Engineer: The target is a thioredoxin domain-containing protein from Cytophagales: MQNRVLYFTSPGCSVCKVLKPKVKSLVEARYPNLEWREINIAEEREIAAQYSVFTVPVLIIELEGKEYVRLIRAFSLDEVQEKTDRIYSLLFEN

The starting nanobody, numbered sequentially, is: QVQLVESGGGLVQPGRSLRLSCAASGYNFEYLDLAWYRQAPGKQRELVASISWTGSTKYADSVKGRFTISRDNGKNTVYLQMNSLKPEDTAVYYCNVFGRRYWGQGTQVTVSS

A model of the two together, with the target as the first chain:
């Protein structure tokens, strides 16, 4: 079972390119127990379909193989931090 | 991994001021929530002040109005300005990432005449 942040992107998504380094840095700094995985929906179409991801950017947080957070297109670093803090503390703050 | 080193402690008379510094090494400092804690002999470690990555601050009731936490992301540093020091403020002061279990050596503050 994996604890992951999945970041869905595509080559033509300029918003994805600007947002990625910021979200990745925030996640790595604040949530070291979450593995960062970038998924290019143009190259990994089966994975995108499995997660029902049809637009980008999308950020999904899985804990122990289950989806807890899904943020679609217009999300902020504040939203990522707020939603992730809530669920991260339940699993890793002991 | 971010390492934090406290400095600026010392022996001061009641009513005087000290400024503690907490120097961080590593990257991504700007996304961390940081806090100052203190521990007096024979007492539990207590939170003194915290500052979020967006700049929001909180203070223990015992230090409100006297202590100010601040951060300088350009210098990877957190500060604790301690004014109107009292003997009850005597403790080892620690800087840490909020919620992290690993502690450094801290810096001793002694308020005595």
């Amino acid at each position: 079972m994996q604890n992951r942040v999945l970041y869905f992107t595509s080559p033509g998504c300029s918003v994805c390119k600007v947002l990625k380094p910021k979200v990745k840095s925030l996640v790595e700094a604040r949530y070291p127990n979450l593995e960062w995985r970038e998924i290019n929906i143009a190259e990994e179409r089966e994975i995108a379909a499995q997660y029902s991801v049809f637009t980008v950017p999308v950020l999904i947080i899985e804990l122990e193989g289950k989806e807890y957070v899904r943020l679609i297109r217009a999300f902020s670093l504040d939203e990522v931090q707020e939603k992730t803090d809530r669920i991260y503390s339940l699993l890793f703050e002991n | 991994q971010v390492q934090l080193v406290e400095s600026g402690g010392g022996l001061v008379q009641p009513g005087r001021s000290l400024r503690l510094s907490c120097a961080a090494s590593g990257y991504n400092f700007e996304y961390l929530d940081l806090a100052w804690y203190r521990q007096a002999p024979g007492k539990q470690r207590e939170l003194v002040a915290s500052i979020s990555w967006t700049g929001s601050t909180k203070y223990a009731d015992s230090v409100k109005g006297r202590f100010t936490i601040s951060r300088d992301n350009g210098k990877n540093t957190v500060y604790l300005q301690m004014n109107s020091l009292k003997p009850e403020d005597t403790a080892v002061y620690y800087c840490n990432v909020f919620g992290r279990r690993y502690w450094g050596q801290g810096t001793q503050v002694t308020v005595s005449s």

Analyst: Structures and outcomes alike come from computational prediction, not from an assay.

Engineer: How do binder edits p.Tyr31Leu and p.Asp33Glu in CDR1 fare with p.Arg101His in CDR3?

Analyst: Tyr31 lies against the target's helical Ser25 and Leu26, and its backbone hydrogen-bonds to target Arg30. Asp33 forms a salt bridge with that arginine, and Arg101 grazes target Asn94. Predicted binding is much weaker. The candidate has no reliable placement, and no single edit can be blamed.

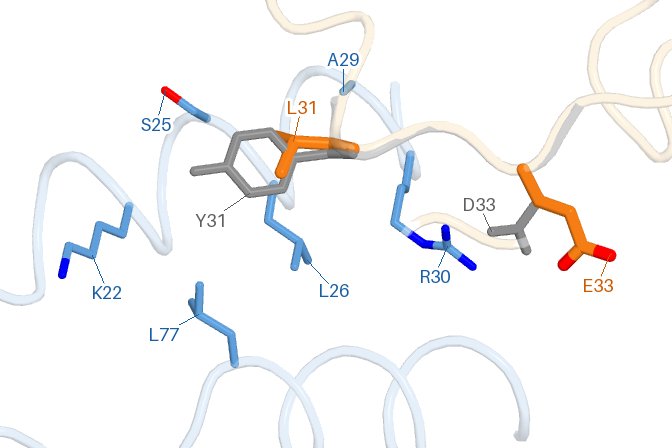
Edits p.Tyr31Leu and p.Asp33Glu are overlaid on the parent's pose, with old side chains gray, new ones orange and target residues, including Leu26 and Arg30, blue. Dashes in these pictures mark polar contacts in a single prediction; the description keeps to bonds found in a majority of the models.

Engineer: What about p.Arg101Asn alone, beside target Asn94?

Analyst: It is predicted to be neutral, so the parent stays. Asparagine makes no lasting contact, suggesting the original touch matters little.

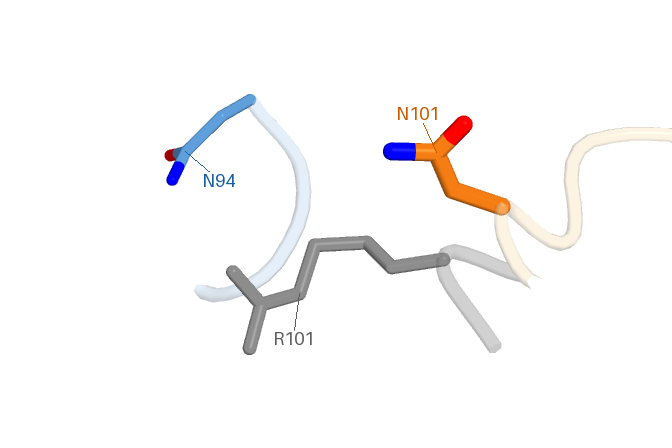
Edit p.Arg101Asn appears with target Asn94.

Engineer: And p.Asp33Gln, at the bridge to target Arg30?

Analyst: The calculation strongly disfavors it and finds no convincing pose. Glutamine is longer and uncharged, so losing the charge pair is the likely cause.

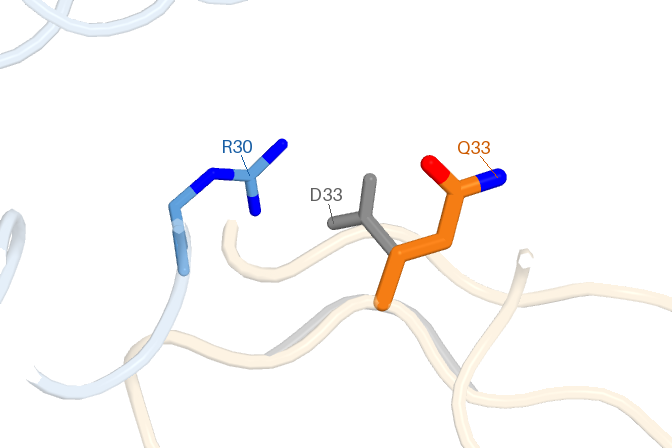
Edit p.Asp33Gln is overlaid near target Arg30.

Engineer: In CDR2, Thr54 brushes target Asp78. What does p.Thr54Arg do?

Analyst: Predicted binding is stronger, and this becomes the parent. Arg54 forms a salt bridge with Asp78, its long, positive side chain probably turning a marginal contact into a useful one.

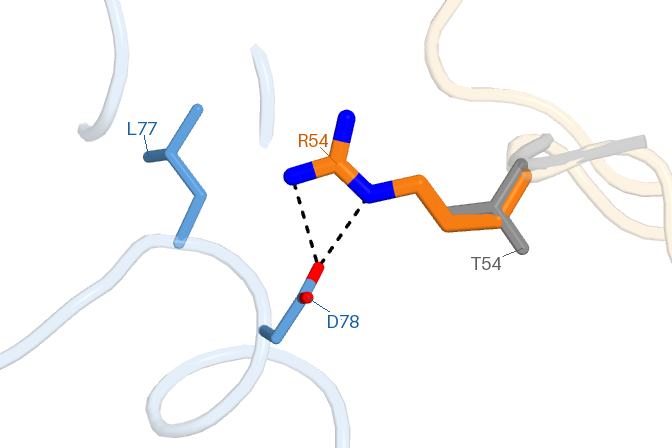
Edit p.Thr54Arg appears with target Leu77 and Asp78.

Engineer: What about p.Leu32Phe with p.Asp33Ile?

Analyst: CDR1's Leu32 rests on target Ala29, while Asp33 pairs with target Arg30 near the like-charged target Asp85. The candidate underperforms badly in silico. Its placement is uncertain, plausibly because isoleucine cannot keep the bridge.

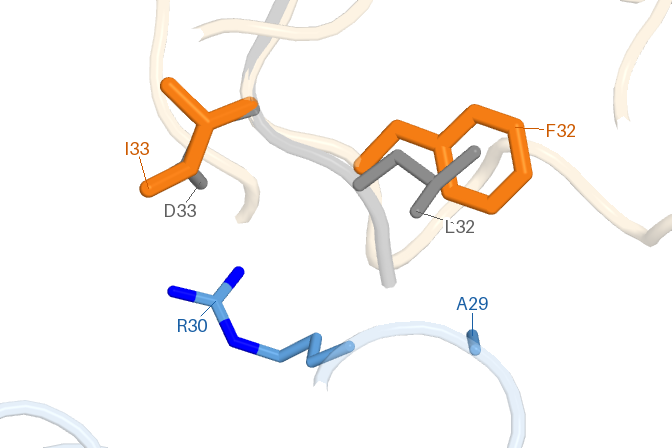
Edits p.Leu32Phe and p.Asp33Ile are overlaid near target Ala29 and Arg30.

Engineer: And p.Tyr31Arg, p.Leu32Tyr and p.Arg54Tyr?

Analyst: The first two positions cover the target helix around Leu26 and Ala29, and Arg54 pairs with target Asp78. The combination is predicted to be highly deleterious. No dependable pose emerges, perhaps because packing and charge pairing change together.

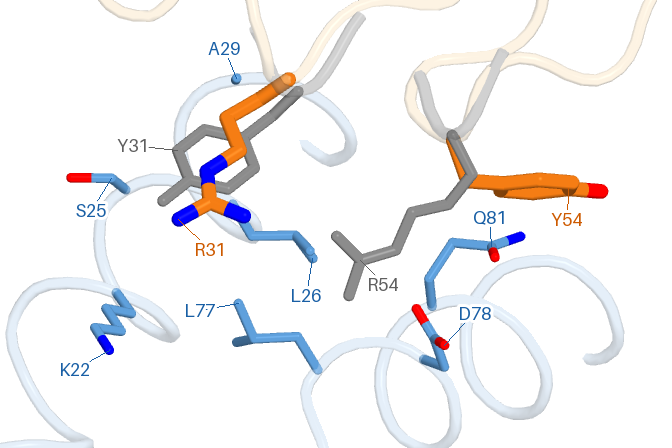
Edits p.Tyr31Arg and p.Arg54Tyr are overlaid near target Leu26 and Asp78.

Engineer: Neither CDR1's Tyr27 nor CDR3's Gly99 steadily contacts the target. What about p.Tyr27Glu with p.Gly99Gln?

Analyst: The pair outperforms the parent in silico, and both carry forward. Glu27 makes no steady contact, Gln99 grazes target Asn94, and CDR2's Trp53 gains packing against target Asp78. That suggests a subtle repositioning, but the contacts do not reveal which edit helps.

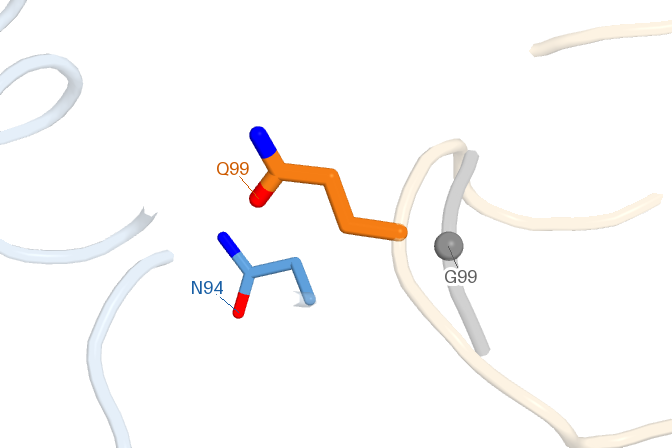
Edit p.Gly99Gln appears with target Asn94.

Engineer: How does p.Arg101Asn fare on this parent, where Arg101 has no lasting target contact?

Analyst: Predicted binding is essentially unchanged, and the edit is not kept. Asparagine finds no partner either.

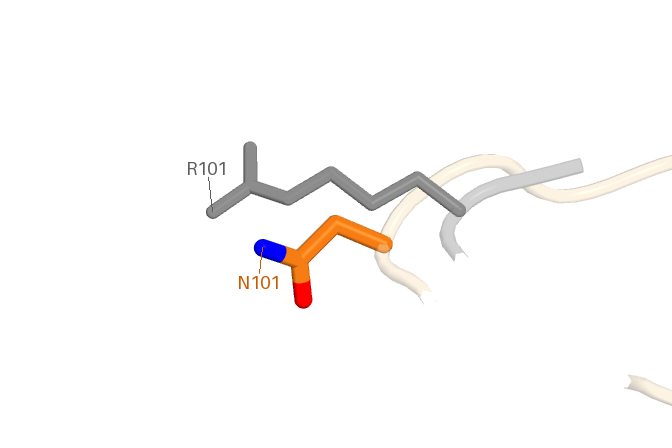
Edit p.Arg101Asn appears with no target residue nearby.

Engineer: What about p.Tyr31Asp, p.Leu32Tyr and p.Asp33Asn, in the stretch contacting target Ser25, Leu26, Ala29 and Arg30?

Analyst: They are heavily disfavored by the calculation, with no clear binding arrangement. Asparagine keeps aspartate's size without its charge, though losing the ring at 31 could matter as much.

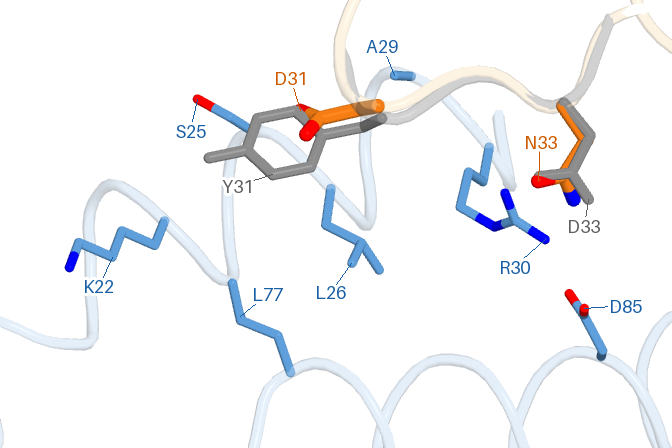
Edits p.Tyr31Asp and p.Asp33Asn are overlaid near target Leu26, Arg30 and Asp85.

Engineer: And p.Asp33Leu with p.Arg100Thr?

Analyst: Asp33 bridges to target Arg30, and CDR3's Arg100 hydrogen-bonds to the backbone of target Ala29. Predicted binding is far weaker. The pose is unresolved, possibly because both polar links are disrupted.

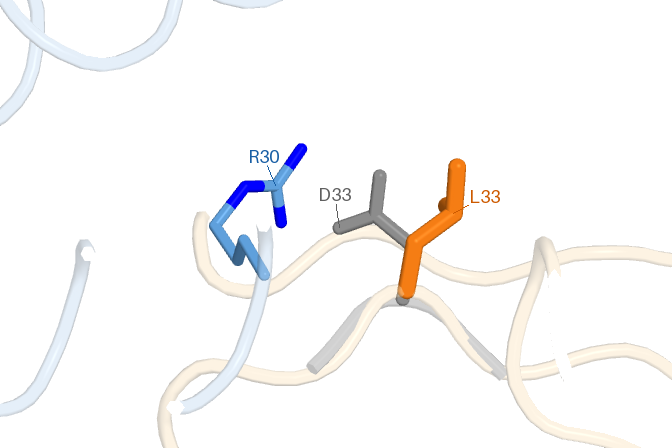
Edit p.Asp33Leu is overlaid near target Arg30.

Engineer: What about p.Tyr31Phe and p.Arg54Leu, at the contacts with target Leu26 and Asp78?

Analyst: This candidate greatly underperforms in silico. Phe31 preserves tyrosine's packing and backbone hydrogen bond, whereas Leu54 only brushes Asp78. The lost salt bridge is the visible suspect, although tyrosine's hydroxyl may also count.

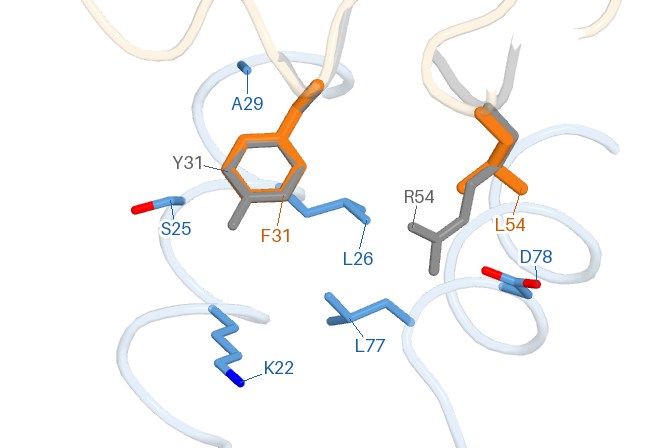
Edits p.Tyr31Phe and p.Arg54Leu appear with target Leu26 and Asp78.

Engineer: How about p.Asn28Gln, p.Trp53Arg and p.Arg100Phe?

Analyst: CDR1's Asn28 touches target Ser25 and Ala29, and Arg100 bonds to the latter's backbone. Trp53 nestles against target Leu26, Leu77, Asp78 and Gln81, hydrogen-bonding to Gln81. The calculation sharply disfavors the trio and cannot place it reliably. Arginine probably suits those leucines poorly, but its effect is not isolated.

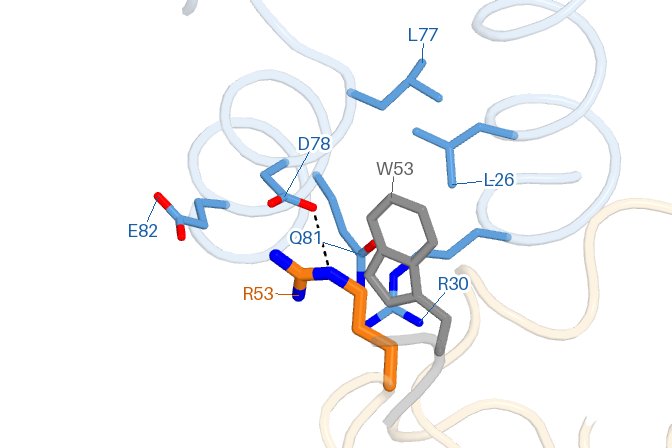
Edit p.Trp53Arg appears with target Leu26, Leu77 and Gln81.

Engineer: And p.Trp53Thr with p.Arg54Lys, at that same patch and the bridge to target Asp78?

Analyst: Predicted binding is much weaker. Thr53 keeps the Gln81 hydrogen bond and Lys54 keeps the bridge. Binder Tyr31 even gains contact with target Ala29, and Asp33 no longer sits close to target Asp85. Losing tryptophan's broad packing is therefore the likeliest explanation.

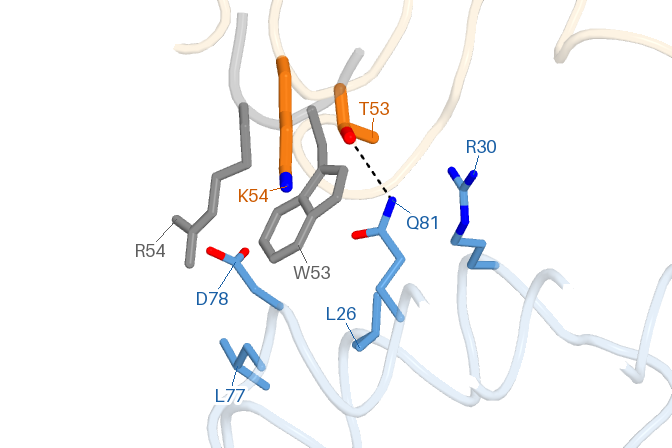
Edits p.Trp53Thr and p.Arg54Lys appear with target Leu26, Asp78 and Gln81.

Engineer: What about p.Asn28Gly, p.Phe98His and p.Arg101Asn?

Analyst: Asn28 lies against target Ser25 and Ala29, while CDR3's Phe98 and Arg101 lack steady target contacts. The calculation favors this candidate, which becomes the parent. Gly28 only skims Ala29, and His98 and Asn101 find no partners. However, binder Leu32 and Gln99 now press against target Arg30, and Arg100 against Pro32 in a target loop. Glycine may let the binder settle differently, but no edit earns sole credit.

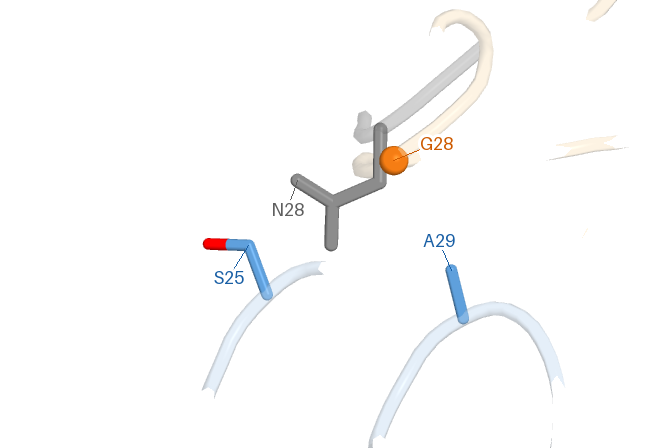
Edit p.Asn28Gly appears with target Ser25 and Ala29.

Engineer: And p.Tyr31Phe with p.Asp33Ser, where both old residues contact target Arg30?

Analyst: Together they are predicted to be severely deleterious. No trustworthy pose results, consistent with short, neutral serine losing the salt bridge.

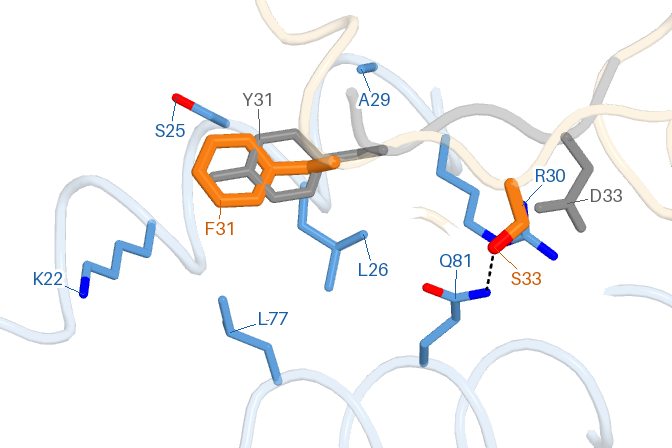
Edits p.Tyr31Phe and p.Asp33Ser appear with target Leu26 and Arg30.

Engineer: What does p.Tyr31Asp do alone, where tyrosine covers target Ser25, Leu26 and Arg30?

Analyst: It underperforms by a wide margin in silico, without a settled placement. This isolates position 31, where a small, charged side chain probably cannot replace the ring's packing.

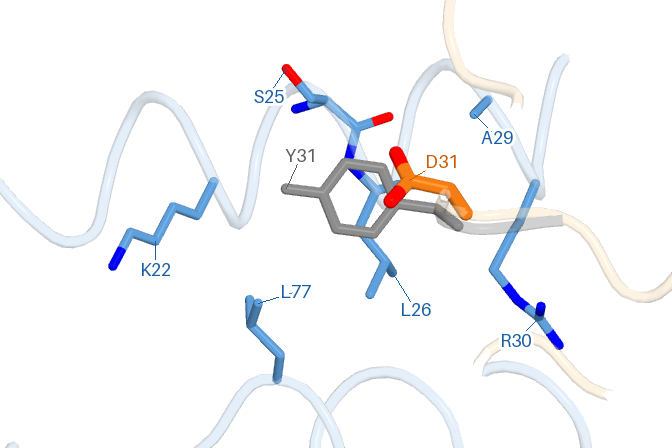
Edit p.Tyr31Asp is overlaid near target Ser25, Leu26 and Arg30.

Engineer: How about p.Gly28Arg, p.Tyr31Pro and p.Gln99Lys?

Analyst: Gly28 skims target Ala29, Tyr31 covers the same helix, and Gln99 leans on target Arg30. Predicted binding is far weaker, with no clear pose. Proline may distort CDR1, arginine may crowd the helix, and lysine may repel Arg30.

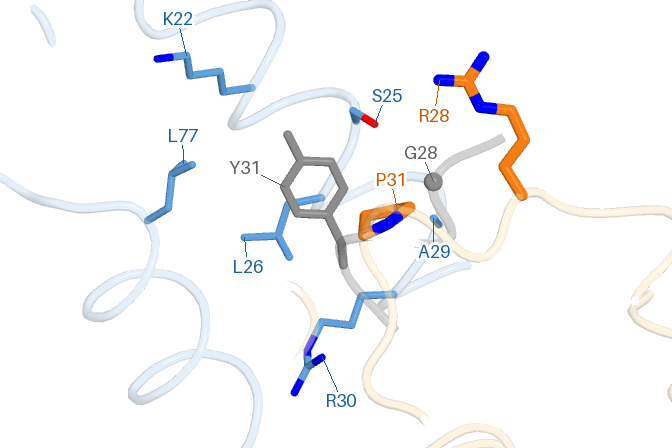
Edits p.Tyr31Pro and p.Gly28Arg appear with target Ser25, Ala29 and Arg30.

Engineer: And p.Tyr31His with p.Arg100Ala, replacing that helix-covering ring and the contacts with target Ala29 and Pro32?

Analyst: The pair is strongly disfavored by the calculation, and its placement is unreliable. Histidine is smaller and more polar than tyrosine, and alanine lacks arginine's reach, so either could contribute.

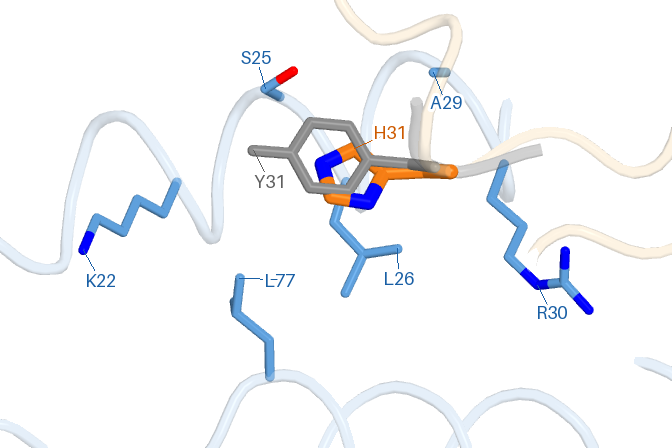
Edit p.Tyr31His appears with target Ser25, Leu26 and Arg30.

Engineer: Which design is best overall?

Analyst: It carries p.Tyr27Glu, p.Asn28Gly, p.Thr54Arg, p.Phe98His, p.Gly99Gln and p.Arg101Asn. Predicted binding is much stronger than at the start, with moderate confidence in the modelled interface. Its sequence is: QVQLVESGGGLVQPGRSLRLSCAASGEGFEYLDLAWYRQAPGKQRELVASISWRGSTKYADSVKGRFTISRDNGKNTVYLQMNSLKPEDTAVYYCNVHQRNYWGQGTQVTVSS

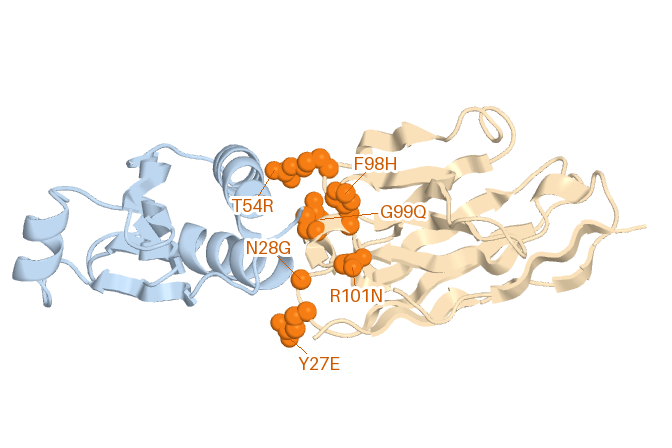
The final complex shows the target in pale blue and the binder in pale orange, with changed side chains as orange spheres.

Engineer: What does this target want from a binder?

Analyst: The predictions favor aromatic packing on its helices, flanked by salt bridges. That means binder Tyr31 over target Ser25 and Leu26, Trp53 against target Leu26, Leu77 and Gln81, negative Asp33 facing target Arg30, and positive Arg54 reaching target Asp78. Binder Leu32 and Gln99 add packing around Arg30, while long Arg100 reaches target Pro32 and the Ala29 backbone.

They argue against neutralizing position 33 or replacing Tyr31 with aspartate. Shrinking Trp53, removing the charge at 54, replacing Arg100 and other swaps at 31 to 33 also look unfavorable, though that evidence comes from combined edits.